# Fitting a nanobody to an acidic helical surface

How does a protein grip a surface crowded with carboxylates? These groups are well solvated, and a binder that displaces their water must offer hydrogen bonds or positive charge in return. That is the problem at this site on a DUF6415 family natural product biosynthesis protein from Streptomyces, where glutamates line a helical face beside a loop.

Target sequence: MDRPPAATLDLVQRVSIDAVTISETISQALSMGVTPLDLDALVELDEELREHIALLLPEACETARHLAPADADVHRLRTRLSGIDQEARLPLPRVVFLAHVQVQLLARDCQWLLARHTAEGGR

Starting nanobody (VHH): QVQLQESGGGLVQAGGSLRLTCALSERSISLYSMGWFRQPPGKEREFVASLSATGAYTHYTDSVKGRFTISRDNAENTLYLQMNSLKTEDTAVYYCAARRLPRRMREEDVDYWGQGTQVTVSS

Predicted structure:
């Protein structure tokens, strides 16, 4: 039985993702301290993070759909994916500190999605 | 390799309209942040408009707001720039641009450029 080695499976990624640039957006958002916070900077990060999530989330949901539904780990995975989708649909608050909180939440979701993408493609 | 081909340029009187078209090959347009830049005679290339990969976000340079509209047709794999109320200062070579990531469009980060189409606005 001539199956390709595990390294060949890494070449079957569905979407070309620039993980370096997505990581930079995440790092920008998570390292942003209380100053200098302004709404324009948060709007820019918000847009970029939502666009990154839109790239990553469908792949993660597709992968989860093919897993055994009775598995408790699969249930937790699907619950988290649903939560990420719901959070990404909420509009950015117009108050700077609330906008900052939202951007941090999106960044953590994006980070988690990227880590899953990398683990699935990197193995 | 992704290729971009602009068309729709030409000569038009001030106050007139043109619609630029950019055909993207090899990959789905929805994987990219897309944009238009222009290079007026004797000047550096400057940003005109961008459309995020999801289509949810558009950005315009101030001098074209209200006159130019960026849009796309995913089925045709085509980006458009509708230019209304044209002015002589809109005279330039217009370039289609694509960036692999869902990130704000900046000239230094563009991954793929078209060859350009000339727009000439006469008074």
């Amino acid at each position: 039985m001539d199956r390709p080695p595990a390294a060949t499976l890494d070449l079957v990624q569905r979407v070309s993702i620039d993980a370096v640039t997505i990581s930079e957006t995440i790092s920008q958002a998570l390292s942003m301290g209380v100053t200098p916070l302004d709404l324009d900077a948060l709007v820019e990060l918000d847009e970029e993070l939502r666009e990154h999530i839109a790239l990553l989330l469908p792949e993660a949901c597709e992968t989860a759909r093919h897993l055994a539904p009775a598995d408790a780990d699969v249930h937790r995975l699907r619950t988290r994916l649903s939560g990420i989708d719901q959070e990404a649909r909420l509009p950015l608050p117009r108050v700077v500190f609330l906008a900052h909180v939202q951007v941090q939440l999106l960044a953590r979701d994006c980070q988690w999605l990227l880590a899953r993408h990398t683990a699935e493609g990197g193995r | 390799q992704v290729q971009l081909q602009e068309s729709g340029g030409g000569l038009v009187q001030a106050g007139g309209s043109l619609r630029l078209t950019c055909a993207l090959s090899e990959r789905s347009i929805s994987l990219y942040s897309m944009g238009w830049f222009r290079q007026p005679p004797g000047k550096e290339r400057e940003f005109v408009a961008s459309l995020s990969a999801t289509g949810a976000y558009t950005h315009y340079t101030d001098s074209v707001k209200g006159r130019f509209t960026i849009s796309r047709d995913n089925a045709e794999n085509t980006l458009y720039l509708q230019m209304n109320s044209l002015k002589t200062e809109d005279t330039a070579v217009y370039y289609c641009a694509a960036r692999r990531l869902p990130r704000r469009m900046r000239e230094e980060d563009v991954d793929y450029w078209g060859q350009g189409t000339q727009v000439t606005v006469s008074s």

Numbering runs sequentially along each chain, without antibody-specific conventions. All structures and outcomes here are computed, with effects on binding inferred from modelled complexes and never measured. Each candidate carries several replacements in the nanobody and is compared with the parent, the best design so far.

At the start, the binder's CDR2 loop gathers around target Glu51 and Glu47. Its CDR3 loop lays Leu101 and Pro102 on the surface and extends arginines toward target Glu24, Glu44 and Glu47.

## The CDR3 arginines and their neighbours

What happens with R99E and R103F, both in CDR3?

Prediction: The modelled interface deteriorates sharply, and no reliable pose emerges. In the parent, Arg103 rests on target Thr21 and Glu48 and forms a salt bridge with Glu24, while Arg99 only grazes Thr21. Phenylalanine cannot pair with a carboxylate, and glutamate brings negative charge toward an acidic site. Either could be responsible.

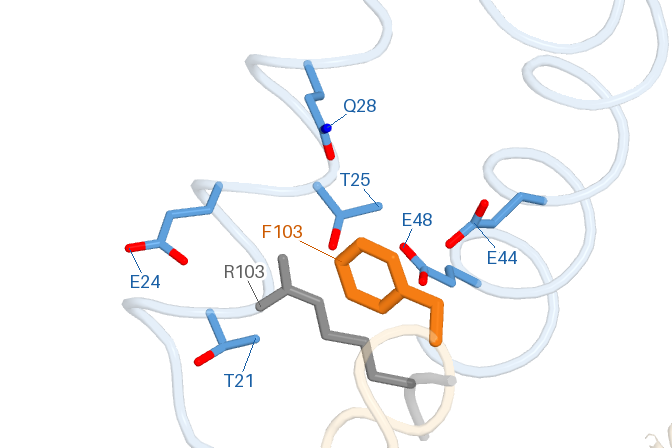
R103F, laid onto the parent's pose near target Thr21, Glu24 and Glu48, with the old side chain gray, the new one orange and target residues blue. The close-ups each come from a single predicted structure, whose polar contacts are dashed; the description keeps to bonds found in a majority of the models.

How do T54Y in CDR2 and P102Y, R103S and R104K in CDR3 fare together?

Prediction: A large loss, with no dependable placement of the binder. Thr54 normally hydrogen-bonds to target Glu51, and Pro102 fits against Glu51, His52 and Leu55, so tyrosines may crowd both spots. Serine lacks the reach and charge of Arg103, and lysine may imperfectly copy the salt bridges from Arg104 to target Glu44 and Glu47.

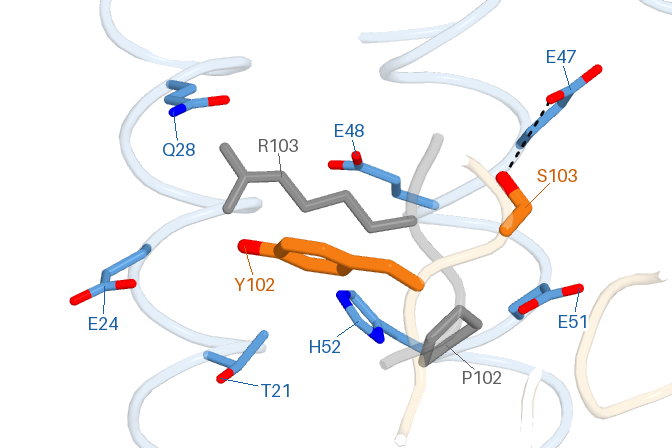
P102Y and R103S beside target Thr21, Glu24, Glu48, Glu51 and His52.

What about P102T with R106H, both in CDR3?

Prediction: This candidate comes out behind, and its pose is uncertain. Threonine gives up the proline ring that sits against target His52 and Leu55 and restrains the loop. Histidine, shorter and mostly neutral, is probably a poor substitute in Arg106's salt bridge with target Glu44.

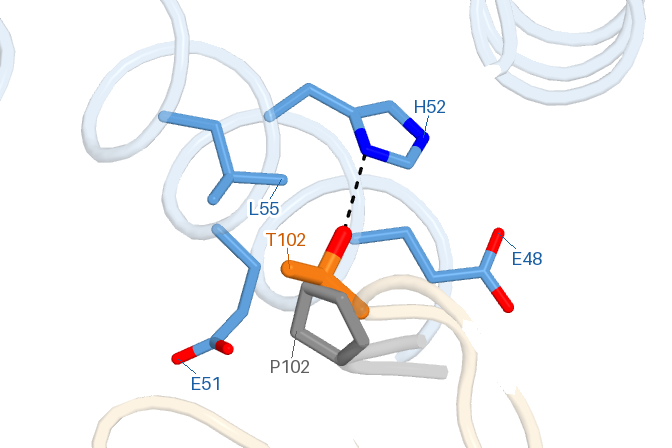
P102T facing target Glu48, Glu51, His52 and Leu55.

What follows from L31D in CDR1 and R103G in CDR3?

Prediction: The binder is much less likely to bind, by the model, which cannot place it reliably. Leu31 has no stable contact to lose, whereas glycine removes the whole side chain that reaches target Thr21, Glu24 and Glu48. That makes position 103 the natural suspect, though the added negative charge may also matter.

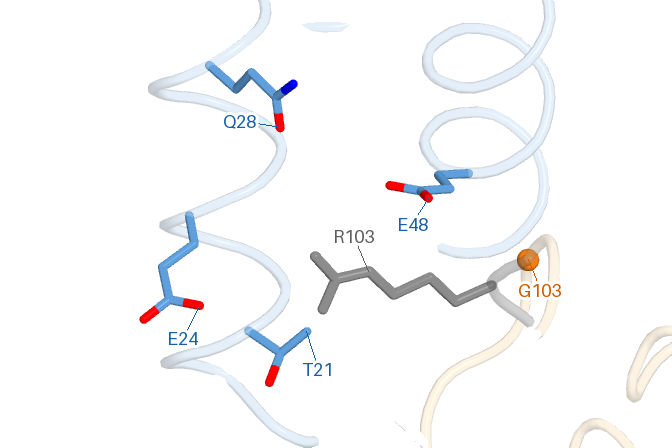
R103G near target Thr21, Glu24, Gln28 and Glu48.

## CDR2 and CDR3 along the glutamate-rich helix

Suppose we combine S52T in CDR2 with R103H in CDR3?

Prediction: The pair is expected to hurt badly, and no convincing complex forms. Ser52 lies against target Glu51 and hydrogen-bonds to it. Threonine keeps the hydroxyl but adds a methyl group where space may be short, while histidine is unlikely to reproduce Arg103's link to target Glu24.

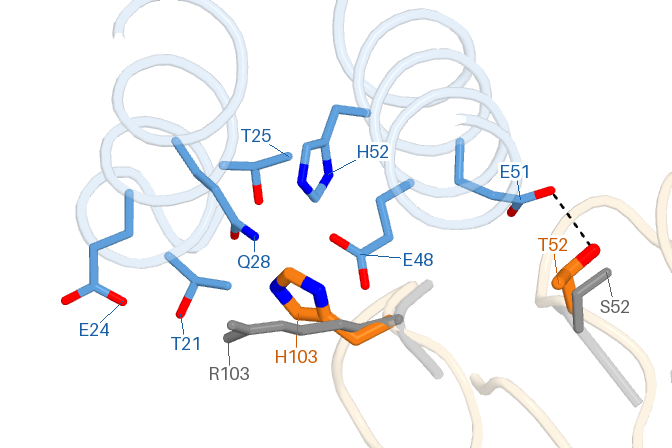
S52T and R103H with target Thr21, Glu24, Glu48 and Glu51.

And S52L in CDR2 with R106G in CDR3?

Prediction: The candidate falls far behind, without a settled pose. Leucine puts a hydrocarbon where serine donates a hydrogen bond to target Glu51, and glycine has nothing to offer target Glu44. Covering a carboxylate without supplying a polar partner is generally costly, which may be part of the reason.

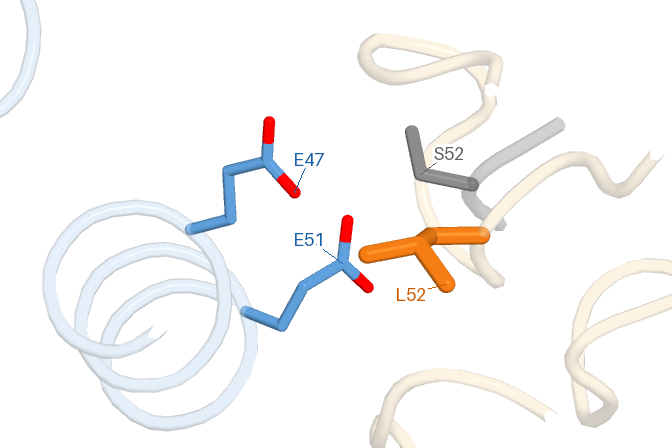
S52L next to target Glu47 and Glu51.

What do L101K and R106N do in CDR3?

Prediction: The modelled interface deteriorates. Leu101 lies against target Asp18 and Thr21, but Lys101 keeps only Thr21 and makes no salt bridge with the aspartate. Asn106 loses the hold on target Glu44, and Pro102 slips off Glu51. A new hydrogen bond from Arg103 to the backbone of target Thr21 apparently does not compensate. Positive charge seems to need precise placement.

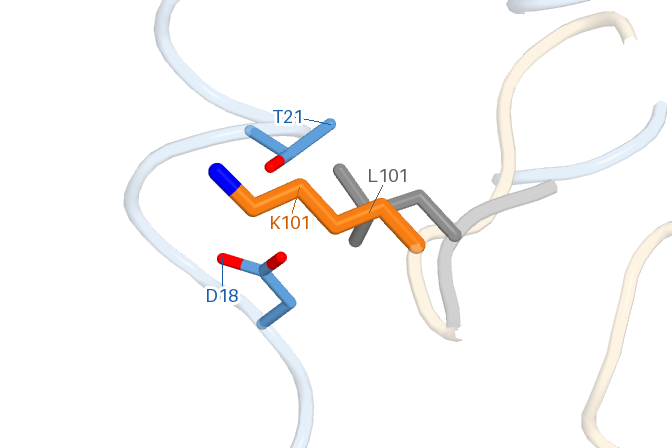
L101K beside target Asp18 and Thr21, with the parent laid onto the candidate's pose.

How does the binder respond to T54R and Y57H in CDR2, plus R103H and R104K in CDR3?

Prediction: A heavy loss, with no trustworthy pose. Arginine might seem a good partner for target Glu51, but the much shorter Thr54 already bonds to it through backbone and side chain. Histidine shrinks the Tyr57 ring that covers target Glu47 and Glu51, and the CDR3 replacements alter the salt-bridging groups. The effects cannot be separated.

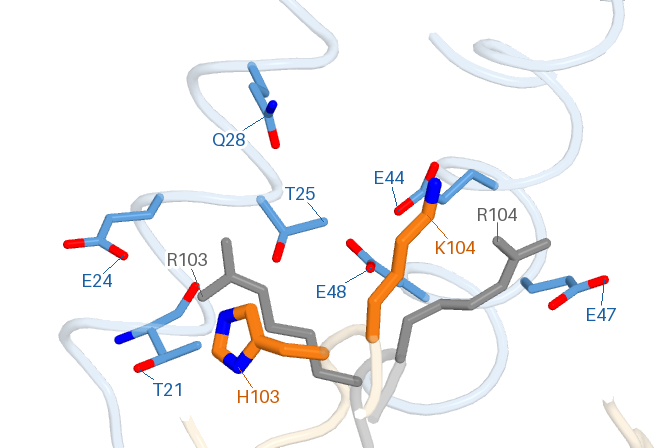
R103H and R104K, laid onto the parent's pose near target Glu24, Glu44, Glu47 and Glu48.

What if lysine enters both loops, through S52K and R106K?

Prediction: The model finds binding far less likely and settles on no clear pose. The binder gains positive charge, yet lysine may be too long for Ser52's place against target Glu51. At position 106, its amine may not match the geometry of arginine's flat guanidinium at target Glu44.

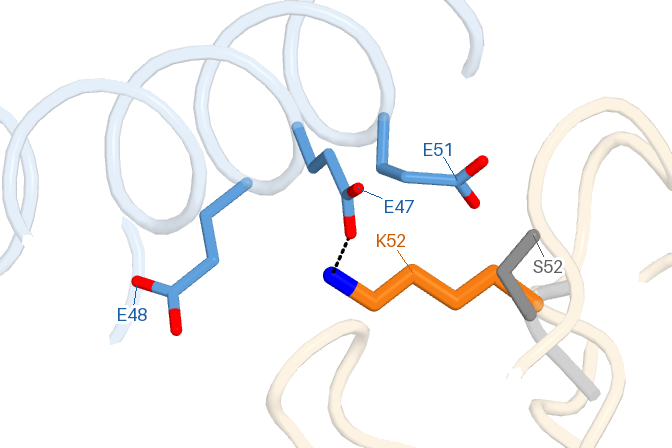
S52K near target Glu47, Glu48 and Glu51.

Where do S52V, A53S and Y57F in CDR2, with R99D in CDR3, leave us?

Prediction: Far behind the parent, again without a reliable pose. Valine removes the hydroxyl that binds target Glu51. Serine could preserve Ala53's backbone bond to that glutamate, and phenylalanine retains Tyr57's ring, though not its hydroxyl. Aspartate reverses the charge at position 99, near target Thr21. The lost hydrogen bond and added acid are plausible causes.

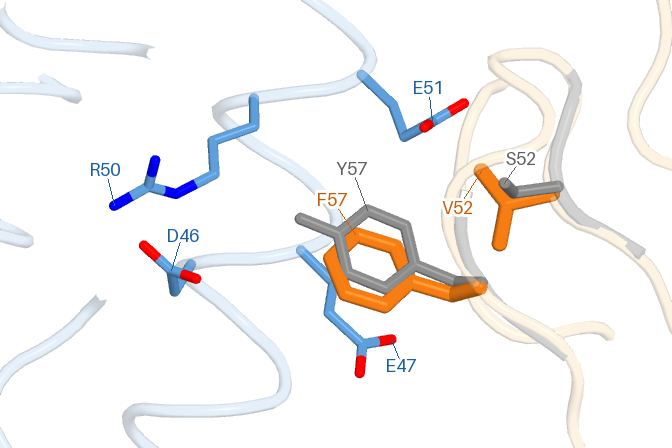
S52V and Y57F, laid onto the parent's pose near target Glu47, Arg50 and Glu51.

## CDR1 and the rim of the site

What comes of S30Y and L31N in CDR1, A53I in CDR2 and L101S in CDR3?

Prediction: The modelled interface improves, and this candidate becomes the parent. Positions 30 and 31, previously without stable contacts, now reach the target's loop: Tyr30 lies against Arg14 and Val15, and Asn31 hydrogen-bonds to the backbone of Ser16. Ile53 keeps the backbone bond to target Glu51 and adds a nonpolar contact with Leu55. Ser101 only brushes Asp18 and Thr21, where leucine rested.

The pose shifts too, bringing Thr54 onto target Leu55, His59 against Glu47, and Pro102 off Glu51 and onto Thr21. The broader footprint may explain the gain, but the credit is shared.

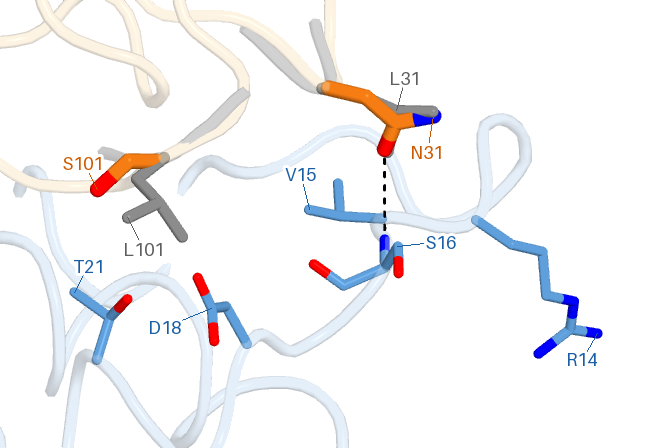
L31N and L101S near target Val15, Ser16, Asp18 and Thr21, with the previous parent laid onto the new pose.

What is the effect of Y30M in CDR1 and T54W in CDR2?

Prediction: A large loss, and the complex is no longer well defined. Methionine removes the aromatic ring lying on target Arg14 and Val15. Tryptophan replaces Thr54's hydroxyl at Glu51 with a bulky ring system beside Leu55. As with tyrosine and arginine here, excess size is a possible explanation.

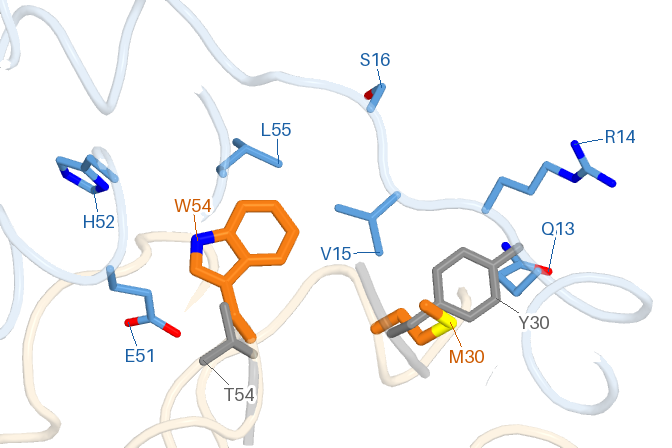
Y30M and T54W with target Arg14, Val15, Glu51 and Leu55.

How about N31T in CDR1 and Y57I in CDR2?

Prediction: These are expected to hurt. Thr31 loses asparagine's bond to target Ser16. Tyr57 spans target Glu47, Arg50 and Glu51, whereas isoleucine reaches only Glu47, suggesting that a broad ring suits this stretch. Tyr30 also leaves target Arg14 and Arg103 loses a hydrogen bond to Gln28, although Arg103 gains a salt bridge with Glu24 and Thr54 meets Ala54.

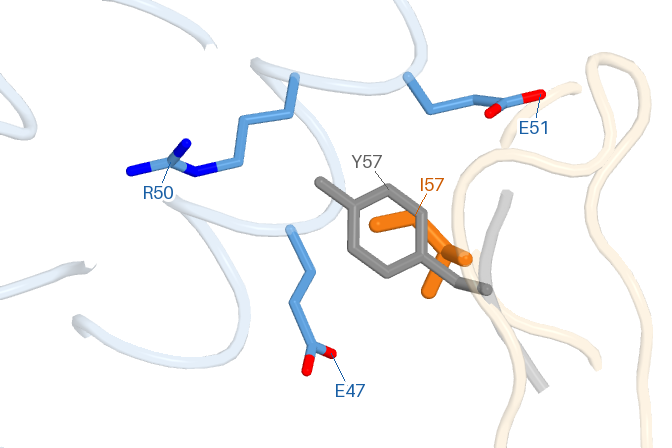
Y57I over target Glu47, Arg50 and Glu51.

## In and around the CDR2 and CDR3 contacts

What do T58S in CDR2 and R99S in CDR3 bring?

Prediction: The candidate comes out ahead and is carried forward. Neither position touches the target steadily, before or after. Elsewhere, Tyr30 leaves target Val15, Pro102 leaves Leu55, and Arg103 loses its bond to Gln28. The contacts do not explain this gain.

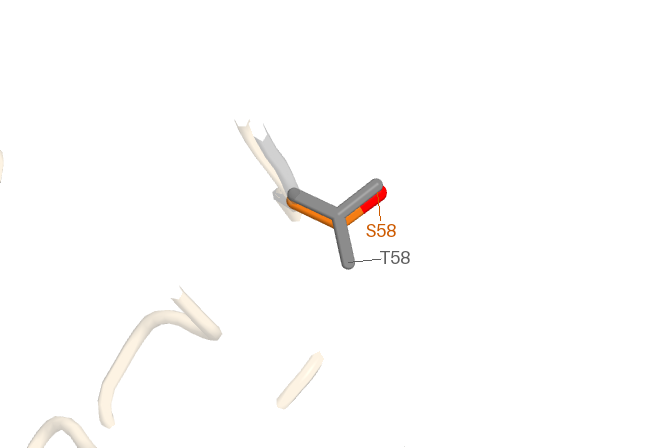
T58S, with no target residue close enough to be drawn.

What results from N31A in CDR1, Y57L in CDR2, and P102T and R104Y in CDR3?

Prediction: The modelled interface deteriorates greatly, leaving no credible pose. Asn31 only skims the target's loop in this parent, but the other positions are well engaged. Tyr57 covers target Glu47, Arg50 and Glu51, and Pro102 sits on Asp18, Thr21 and His52. Arg104 lies along Glu44, pairs with Glu47 and makes a backbone hydrogen bond with Glu48. Losing the rings or the charge could each contribute.

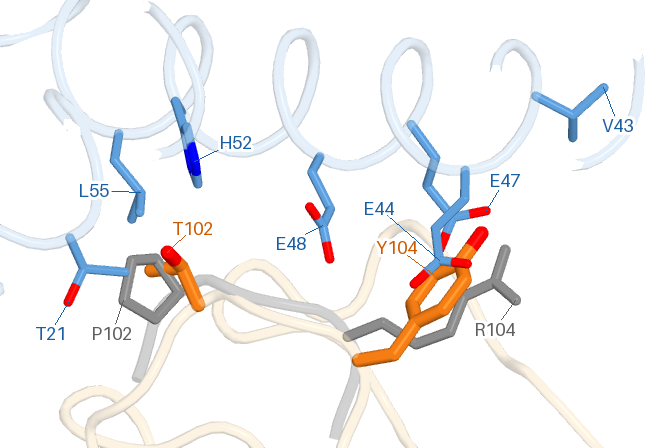
P102T and R104Y, laid onto the parent's pose near target Thr21, Glu44, Glu47 and His52.

What changes with A56I in CDR2 and D109Y in CDR3?

Prediction: A gain, and both replacements are kept. Ala56 grazes target Glu51, while Ile56 grazes Ala54 instead. Position 109 makes no stable contact in either form. Tyr30 gains a hydrogen bond to target Gln13, and Arg103 recovers its bond to Gln28. Removing an acid may suit this negative surface, but the contacts give only a partial explanation.

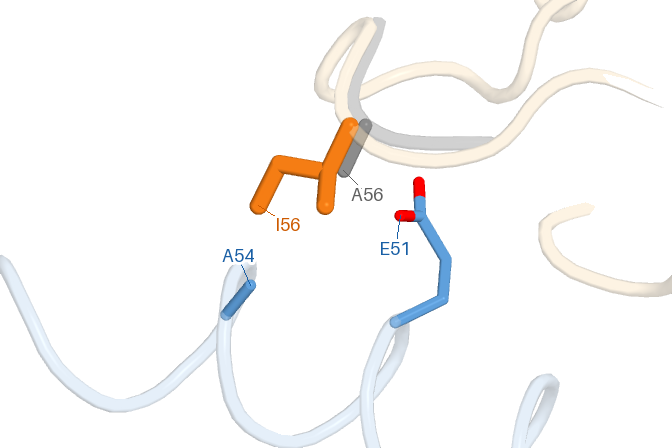
A56I beside target Glu51 and Ala54.

## What the target asks of a binder

The best design carries S30Y, L31N, A53I, A56I, T58S, R99S, L101S and D109Y. It comes out far ahead of the start in the prediction, with a confidently modelled interface.

Final nanobody: QVQLQESGGGLVQAGGSLRLTCALSERSIYNYSMGWFRQPPGKEREFVASLSITGIYSHYTDSVKGRFTISRDNAENTLYLQMNSLKTEDTAVYYCAASRSPRRMREEYVDYWGQGTQVTVSS

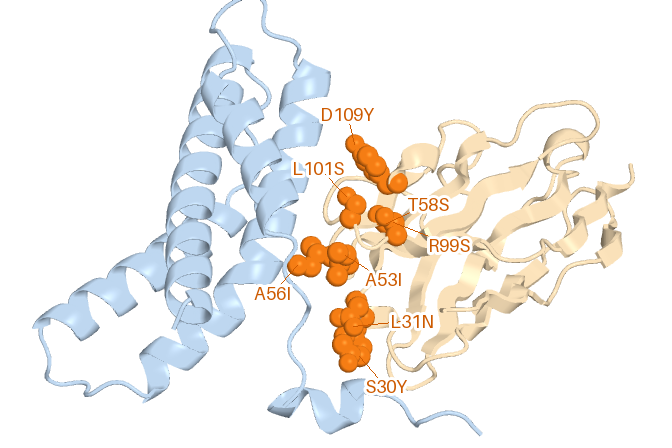
The final complex, with the target pale blue, the binder pale orange and side chains that differ from the start as orange spheres.

The predictions favor small hydroxyl side chains at binder positions 52 and 54, which join the backbones of Ile53 and Thr54 in hydrogen-bonding to target Glu51. They favor tyrosine at 57 across target Glu47, Arg50 and Glu51, with His59 bonding to Glu47.

In CDR3, they favor proline at 102 against target Asp18, Thr21 and His52, followed by well-placed arginines. Arg103 pairs with target Glu48 and hydrogen-bonds to Gln28, Arg104 pairs with Glu44 and Glu47, and Arg106 pairs with Glu44. The predicted gains leave all these side chains intact and add contacts at the rim, such as Ile53 on target Leu55 and Tyr30 on Gln13.

The predictions discourage larger residues at 52 or 54, giving up Tyr57, Pro102 or the salt-bridging arginines, introducing acids, and adding positive charge without regard to fit. Because every replacement is tested alongside others, these preferences are inferred from patterns across the candidates.